# Designing a minibinder against a DUF3870 domain protein

The target is a DUF3870 domain-containing protein from a Syntrophomonadaceae bacterium.

Target sequence: MQKEGLENKVKPENTSRELLFITGYGKLPLTSAASKVYEAIVVAVTIDPTTSIIVEADTNLVTGLGRNFLKGLIEGYCLELGVEGLEERLEKRYHGSARRALITALYNIYNRYVAYQKQASVEDLD

Starting binder: KEKRKYNEDYIIFDDDDPEQRRRARPLFRFLMALADIMQKKFFGSDDDGVDDDEFEEFERRLDKKLFRALATDDDGDGALEALEELLS

Here is the predicted structure of the unmutated complex.
Amino acid sequence: MQKEGLENKVKPENTSRELLFITGYGKLPLTSAASKVYEAIVVAVTIDPTTSIIVEADTNLVTGLGRNFLKGLIEGYCLELGVEGLEERLEKRYHGSARRALITALYNIYNRYVAYQKQASVEDLD
Amino acid sequence: KEKRKYNEDYIIFDDDDPEQRRRARPLFRFLMALADIMQKKFFGSDDDGVDDDEFEEFERRLDKKLFRALATDDDGDGALEALEELLS
């Protein structure tokens, strides 16, 4: 849409592209009998703060197919839509046992990104 | 203006700078080490349970150490050393 997205004079491409790197953490209960045994789940993302789009994501899951599938669900998501849309993607399309832990990690990431946005807005007014 | 590029929530890097991008790509390789640290600190056999507040506080400490190491522009070894300190 937008406004003259083709006009090179309005938005030159010579500006540095700064990305954010943010991690989020969750815990996955292992299926063994009820012992309080957990596995730590880490999700890391890079985010373009000018678009709020997640550029790259990765996780410490060990299966290659599950890891690549998860990257496909997360990368490209625009956080301006809220993290609930990303949660819904996982609820509908990710059926692994780590689903809740991954959602927790993504909420961590979202909250940290929102904190960045609030801080950046104040600094721009200066 | 603030020249600080990190805090406990995030680290900023310039994706157009090949050197910063080269440093940032290894961040994903530390995912297994981060998970191992969290596992040993909060899910080891000696603890009966993990307080949610203690878990969140350790997450912030872990991220701050990692992001500080990455921001100081070490050859990548500084980030690994910071993570290994949390395991000792």
């Amino acid at each position: 849409m937008q406004k003259e997205g083709l006009e090179n004079k309005v938005k030159p491409e010579n500006t540095s592209r700064e990305l954010l790197f943010i991690t989020g953490y969750g815990k996955l209960p292992l299926t063994s009998a009820a012992s309080k045994v957990y596995e730590a789940i880490v999700v890391a993302v890079t985010i373009d703060p000018t678009t709020s789009i997640i550029v790259e994501a990765d996780t410490n899951l060990v299966t290659g197919l599950g890891r690549n599938f998860l990257k496909g669900l997360i990368e490209g998501y625009c956080l301006e839509l809220g993290v609930e849309g990303l949660e819904e993607r996982l609820e509908k399309r990710y059926h692994g046992s780590a689903r809740r832990a991954l959602i927790t990690a993504l909420y961590n990431i979202y909250n940290r990104y929102v904190a960045y946005q609030k801080q950046a807005s104040v600094e721009d007014l200066d | 203006k603030e020249k600080r590029k990190y805090n406990e929530d995030y680290i900023i890097f310039d994706d157009d700078d090949p050197e910063q991008r080269r440093r940032a790509r290894p961040l994903f390789r530390f995912l297994m080490a981060l998970a191992d640290i969290m596992q040993k600190k909060f899910f080891g056999s000696d603890d009966d349970g993990v307080d949610d507040d203690e878990f969140e506080e350790f997450e912030r400490r872990l991220d701050k150490k990692l992001f500080r190491a990455l921001a100081t522009d070490d050859d990548g070894d500084g980030a690994l050393e910071a993570l290994e300190e949390l395991l000792s």

All structures here are modeled, and every effect on binding is a prediction drawn from them, not a measurement.

## 1. D16N/Q39L

D16N/Q39L comes out behind the starting design in the prediction. Originally, binder loop residue Asp16 hydrogen-bonds to the backbone of target Arg17, and Gln39, in the binder's first helix, to the backbone of target Tyr38 and Ala40. Leucine's side chain cannot make such bonds, a plausible cost, though the variant has no reliable placement to inspect.

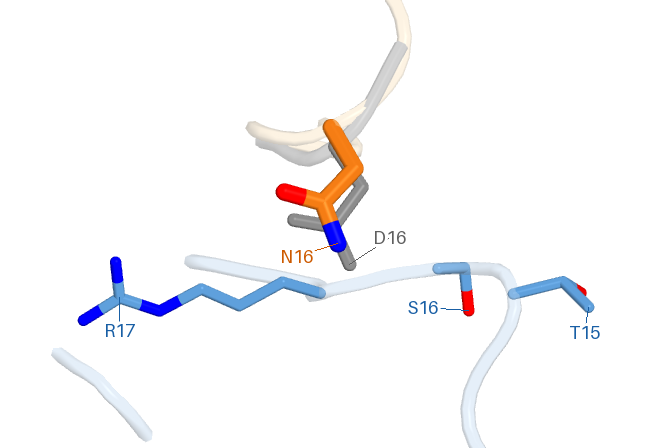
D16N near target Thr15, Ser16 and Arg17, with the old side chain gray, the new one orange and target residues blue. Throughout, dashed lines are the polar contacts of just the one model drawn; the description keeps to bonds found in a majority of the models.

## 2. D9Q/F67M

The prediction puts D9Q/F67M far behind the incumbent, still the starting design. Binder loop residue Asp9 forms a salt bridge with target Arg112, while Phe67, in the second helix, rests against target Phe21. The variant gives up both a charge and an aromatic ring, and its binding mode is uncertain.

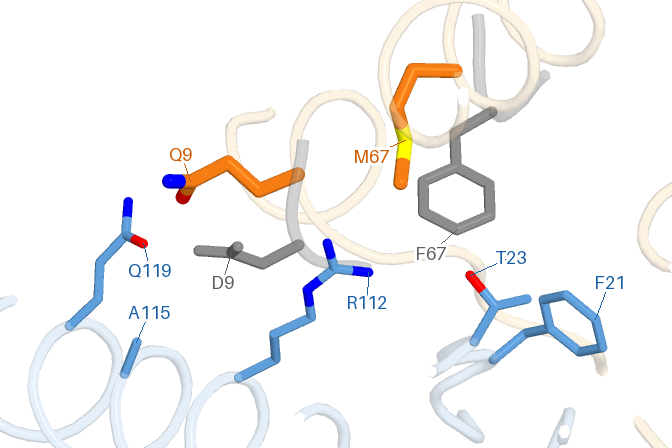
D9Q/F67M overlaid on the earlier pose, with target Phe21, Thr23, Arg112, Ala115 and Gln119.

## 3. R23Q/F67V

R23Q/F67V also lands far behind in the prediction. Binder Arg23, in the first helix, has no consistent target partner, so suspicion falls on Phe67: valine may be too short to reach target Phe21. Without a trustworthy pose, that remains an inference.

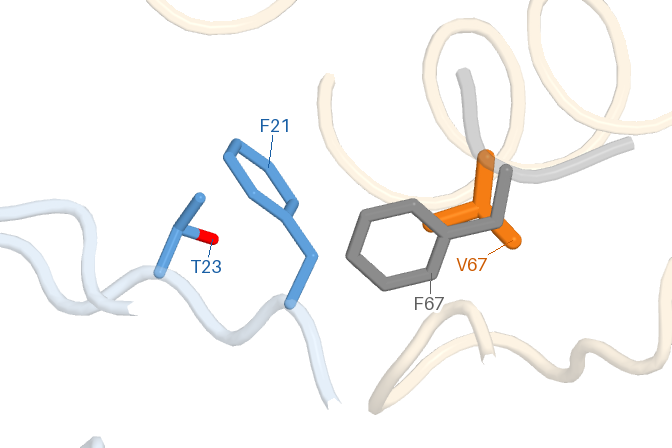
F67V beside target Phe21 and Thr23.

## 4. L27A/Q39I

With L27A/Q39I, predicted binding falls behind. Binder Leu27 meets target Phe21 from the first helix, and alanine offers much less hydrophobic surface. Isoleucine, meanwhile, cannot replace Gln39's hydrogen bonds. Either could matter, and the model settles on no clear arrangement.

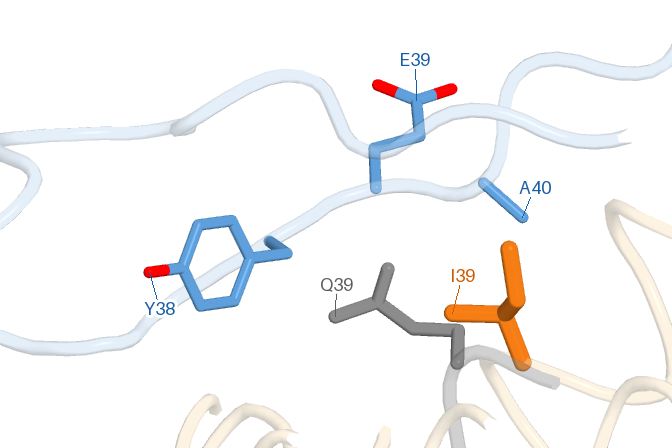
Q39I with target Tyr38, Glu39 and Ala40.

## 5. A35K/D48E

A35K/D48E comes out behind in the prediction. Binder Ala35 sits against target Asn60, whereas loop residue Asp48 only grazes target Lys36. A long, charged lysine may not fit where a methyl group did, but the variant cannot be placed reliably.

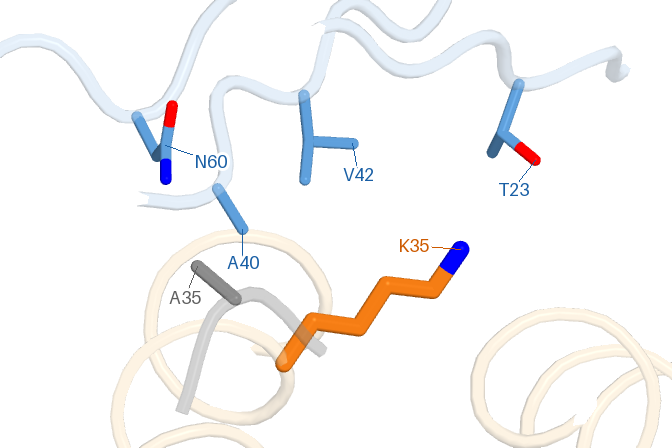
A35K among target Thr23, Ala40, Val42 and Asn60.

## 6. I11V/D15L

I11V/D15L comes out far ahead in the prediction and becomes the incumbent. In the binder's strand, Val11 keeps isoleucine's backbone pairing and side-chain contact with target Phe21. Just past the strand, Leu15 loses aspartate's salt bridge to target Arg17 but retains the backbone bond to it, and still touches Arg17 and Leu19.

Leucine plausibly suits target Leu19 and the hydrocarbon stem of Arg17 better. Binder Phe28, Phe67 and Leu70 also gain contact with target Val45, Thr23 and Phe21, respectively. The credit belongs to the pair.

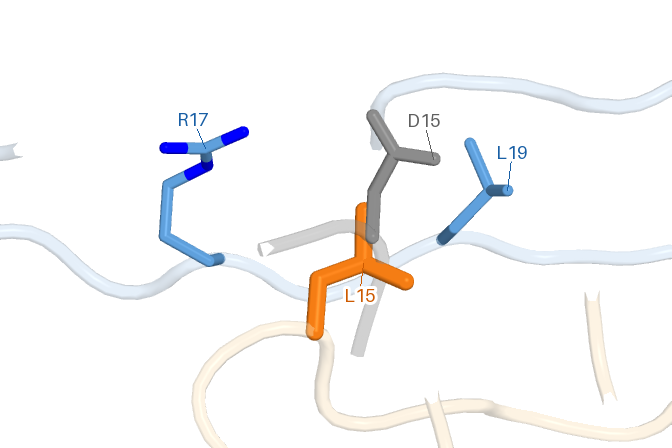
D15L against target Arg17 and Leu19.

## 7. F28L/L70D

The model places F28L/L70D far behind the new incumbent, with no dependable pose. Binder Phe28, in the first helix, covers target strand residues Phe21, Ala44 to Thr46 and Glu56 to Asp58. Leucine would probably cover less, while aspartate replaces second-helix Leu70 with a charge beside the target's Phe21 ring.

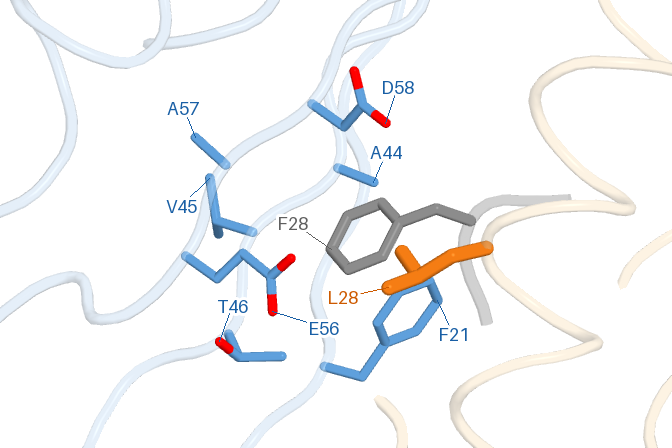
F28L with target Phe21, Ala44, Val45, Thr46, Glu56, Ala57 and Asp58.

## 8. Y10F/F13Y

Y10F/F13Y finishes far behind in the prediction. Binder loop residue 10 still touches target Ile22 and Tyr116, but without its hydroxyl it loses the hydrogen bond to Gln119. Binder Tyr13 keeps phenylalanine's backbone pairing with target Leu19. The missing bond is the visible suspect, although the added hydroxyl could also be unwelcome.

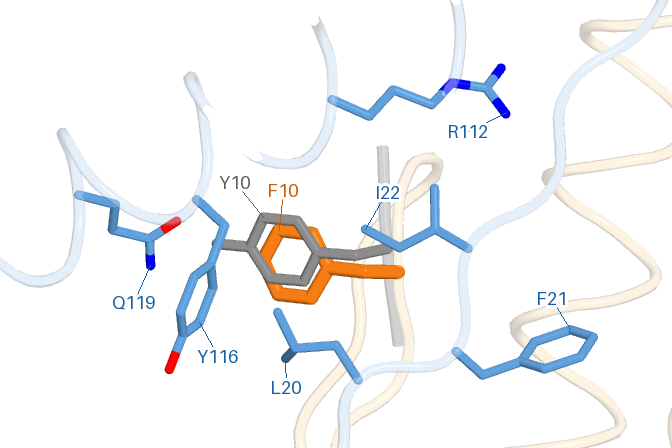
Y10F with target Leu20, Phe21, Ile22, Arg112, Tyr116 and Gln119.

## 9. K3Y/A35E

For K3Y/A35E, the prediction is again far behind. Binder Lys3, near the N-terminus, only brushes target Glu18. The variant's placement is unresolved, but Ala35 has now been swapped for larger residues of either charge, suggesting that room beside target Asn60 is limited.

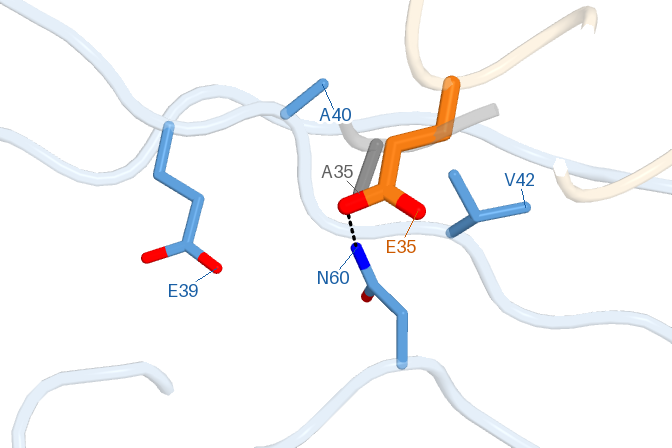
A35E near target Glu39, Ala40, Val42 and Asn60.

## 10. F13D/R21Q

F13D/R21Q trails far behind in the prediction and yields no convincing complex. Binder Phe13 pairs with target Leu19 through its backbone, while helical Arg21 of the binder has no regular partner. Aspartate is a poor strand former and may unsettle that pairing.

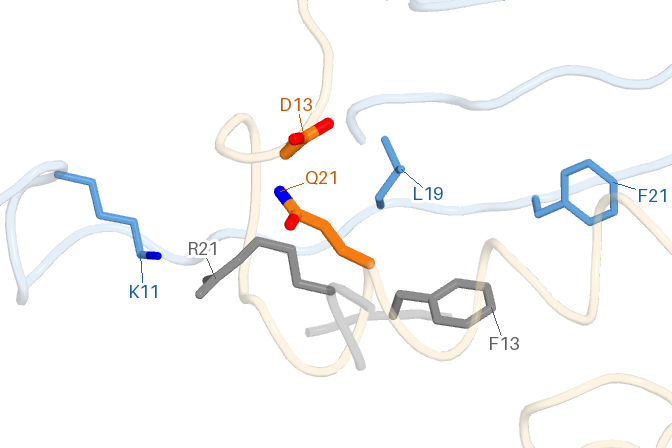
F13D/R21Q overlaid on the earlier pose, with target Lys11, Leu19 and Phe21.

## 11. L27F/Q39V

Predicted binding for L27F/Q39V is far behind. Despite its size, binder Phe27 makes less contact with target Phe21 than leucine did. Val39 touches target Glu39 and Ala40 but loses glutamine's backbone bonds. The binder appears to shift: its Arg25 gains a salt bridge to target Glu56, while its Leu31 trades target Val42 and Ala44 for Phe21.

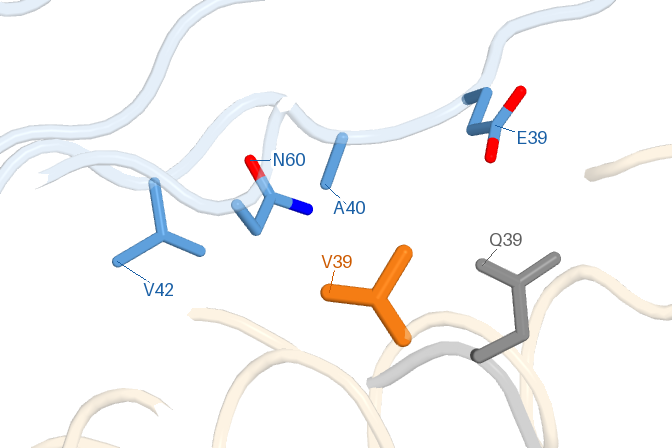
Q39V with target Glu39, Ala40, Val42 and Asn60, the old binder overlaid on the new pose.

## 12. E8W/D9E

E8W/D9E comes out far behind in the prediction. In the incumbent's loop, Glu8 skims target Arg112 and Asp9 forms the salt bridge. Keeping a negative charge at position 9 is therefore not enough here. Glutamate's extra length or tryptophan's bulk may interfere, but the pose is too uncertain to tell.

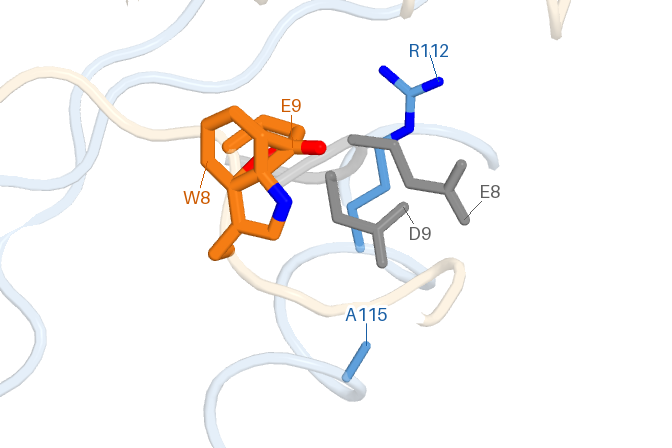
E8W/D9E overlaid on the earlier pose, with target Arg112 and Ala115.

## 13. D9N/E59A

D9N/E59A moves ahead in the prediction and takes over as incumbent. Binder Asn9 stays against target Arg112 without the salt bridge, and Ala59, in the second helix, touches target Tyr25 as glutamate did.

Since the glutamine and glutamate variants fell behind, a short side chain may matter more than charge at position 9. Alanine also favors helices and removes a charge beside the target's ring. Neither mutation is tested alone.

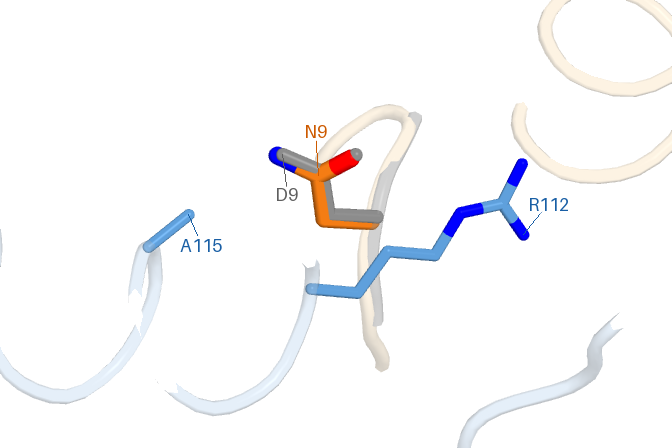
D9N beside target Arg112 and Ala115.

## 14. G49P/L62M

G49P/L62M comes out ahead in the prediction, so both mutations are kept. Leu62, in the binder's second helix, had only marginal contact with target Tyr25, whereas flexible methionine settles against it. Pro49, like glycine, just skims target Lys36 and might help by stiffening its loop. The gain comes despite binder Leu31 losing target Ala44.

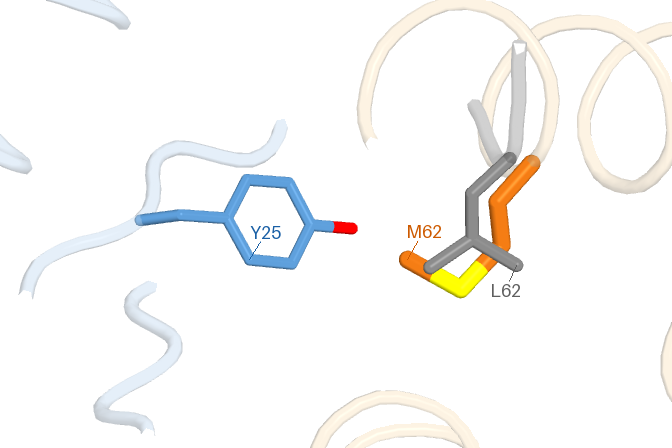
L62M next to target Tyr25.

## 15. K1G/E56A

K1G/E56A comes out about level in the prediction, and the incumbent stays. Neither the binder's N-terminal residue nor its second-helix position 56 engages the target consistently, before or after. Binder Leu31 regains target Ala44 with no evident benefit.

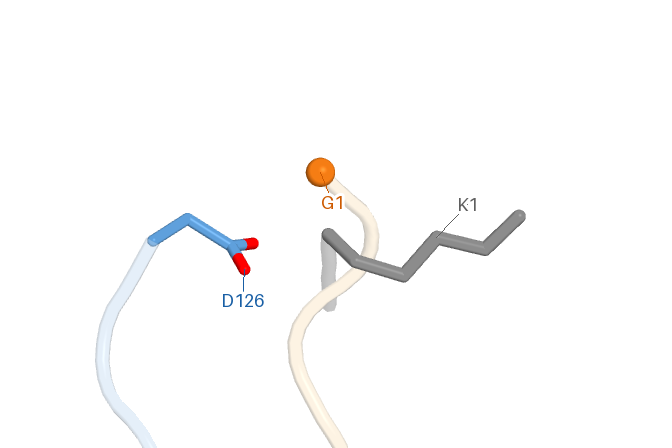
K1G shown with target Asp126.

## 16. F28K/Q39L

The prediction leaves F28K/Q39L far behind. Binder Lys28 abandons phenylalanine's broad patch on the target strands and lies against target Arg67, a like charge. Leu39 loses the backbone bonds and only brushes target Tyr38 and Glu39. Binder Leu27 also leaves target Phe21, suggesting that the first helix has slipped.

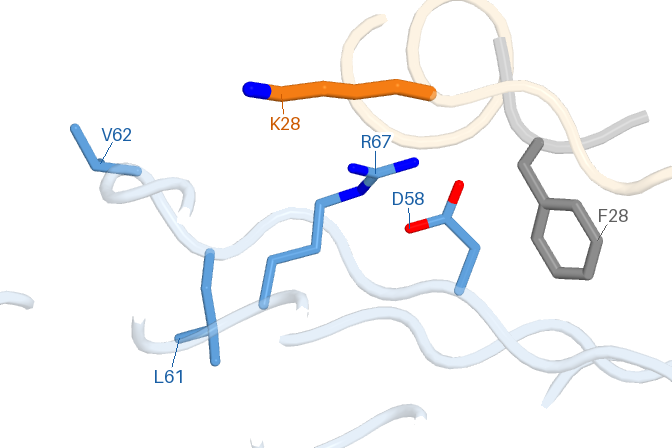
F28K with target Asp58, Leu61, Val62 and Arg67, the old binder overlaid on the new pose.

## 17. K3Q/L70I

K3Q/L70I is roughly tied with the incumbent in the prediction and is not kept. Binder Gln3 drops lysine's faint contact with target Glu123, and binder Asn7 loses a hydrogen bond to target Gln119. Ile70 meets target Phe21 as leucine did, so a similar hydrophobic residue seems acceptable there.

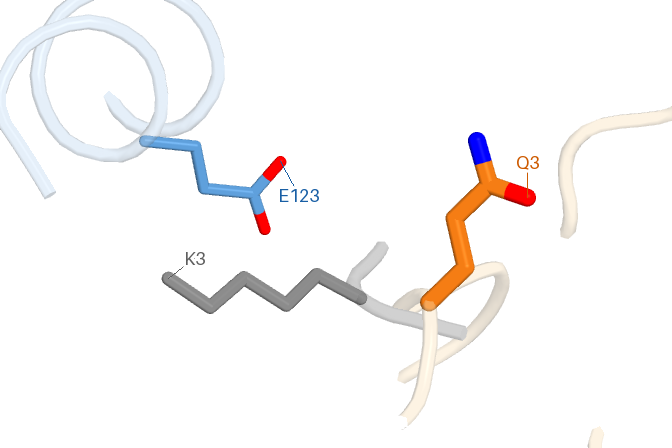
K3Q near target Glu123.

## 18. L15D/F67Y

L15D/F67Y falls far behind in the prediction. Binder Asp15 restores the salt bridge to target Arg17. Binder Tyr67 stays against target Phe21 and adds hydrogen bonds to Thr23 and Arg112, while binder Phe28 loses target Val45 and Thr46. The new polar contacts may not repay the cost of shedding water and disturbing the packing. This fits a preference for Leu15 without isolating it.

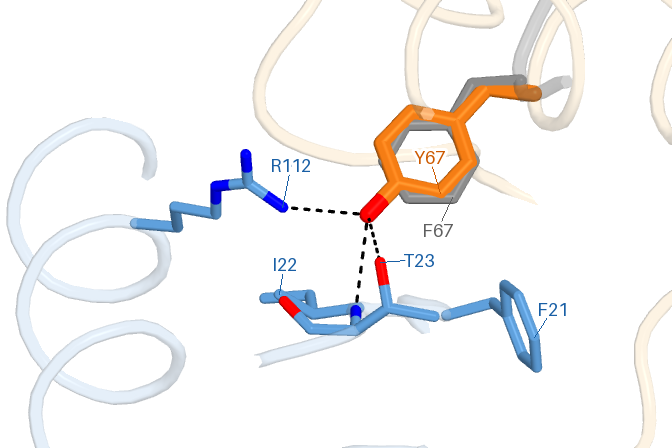
F67Y with target Phe21, Ile22, Thr23 and Arg112.

## What the predictions favor

The best design is variant 14, carrying D9N/I11V/D15L/G49P/E59A/L62M. It comes out far ahead of the start in the prediction, with a confidently modeled interface.

Final binder: KEKRKYNENYVIFDLDDPEQRRRARPLFRFLMALADIMQKKFFGSDDDPVDDDEFEEFARRMDKKLFRALATDDDGDGALEALEELLS

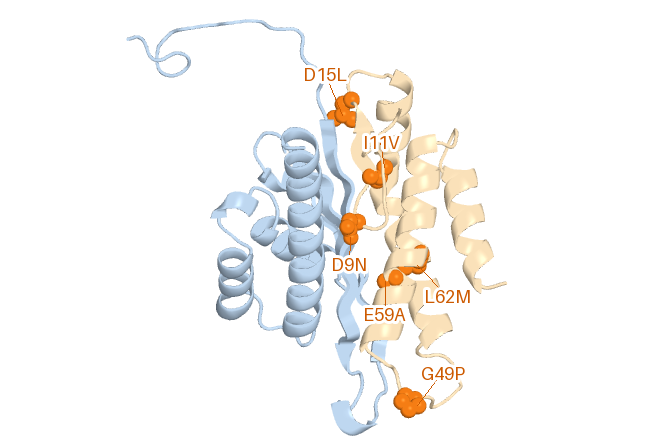
The final complex, with the target pale blue, the binder pale orange and side chains that differ from the start as orange spheres.

Because mutations came in pairs, these preferences are inferences. The predictions favor a binder strand paired with target Leu19 and Phe21, using hydrophobic Val11 and Phe13, followed by Leu15 against target Arg17 and Leu19. Binder Leu27, Phe67 and an aliphatic residue at 70 surround target Phe21, and Phe28 spans the neighboring strands. Binder Ala59 and Met62 offer nonpolar surface to target Tyr25.

The favored polar residues on the binder are Tyr10, bonding to target Gln119; Gln39, bonding to the target backbone at Tyr38 and Ala40; and a short residue at 9, beside target Arg112. Binder Asp52 and Asp63 form salt bridges with target Lys27 and Arg112, but are never varied.

On the binder, the predictions argue against enlarging Ala35, making Gln39 hydrophobic, replacing Phe13, Leu27, Phe28 or Phe67, or putting a charge at 70. They also caution against prizing every salt bridge: the best design gives up those to target Arg17 and Arg112 from binder positions 15 and 9.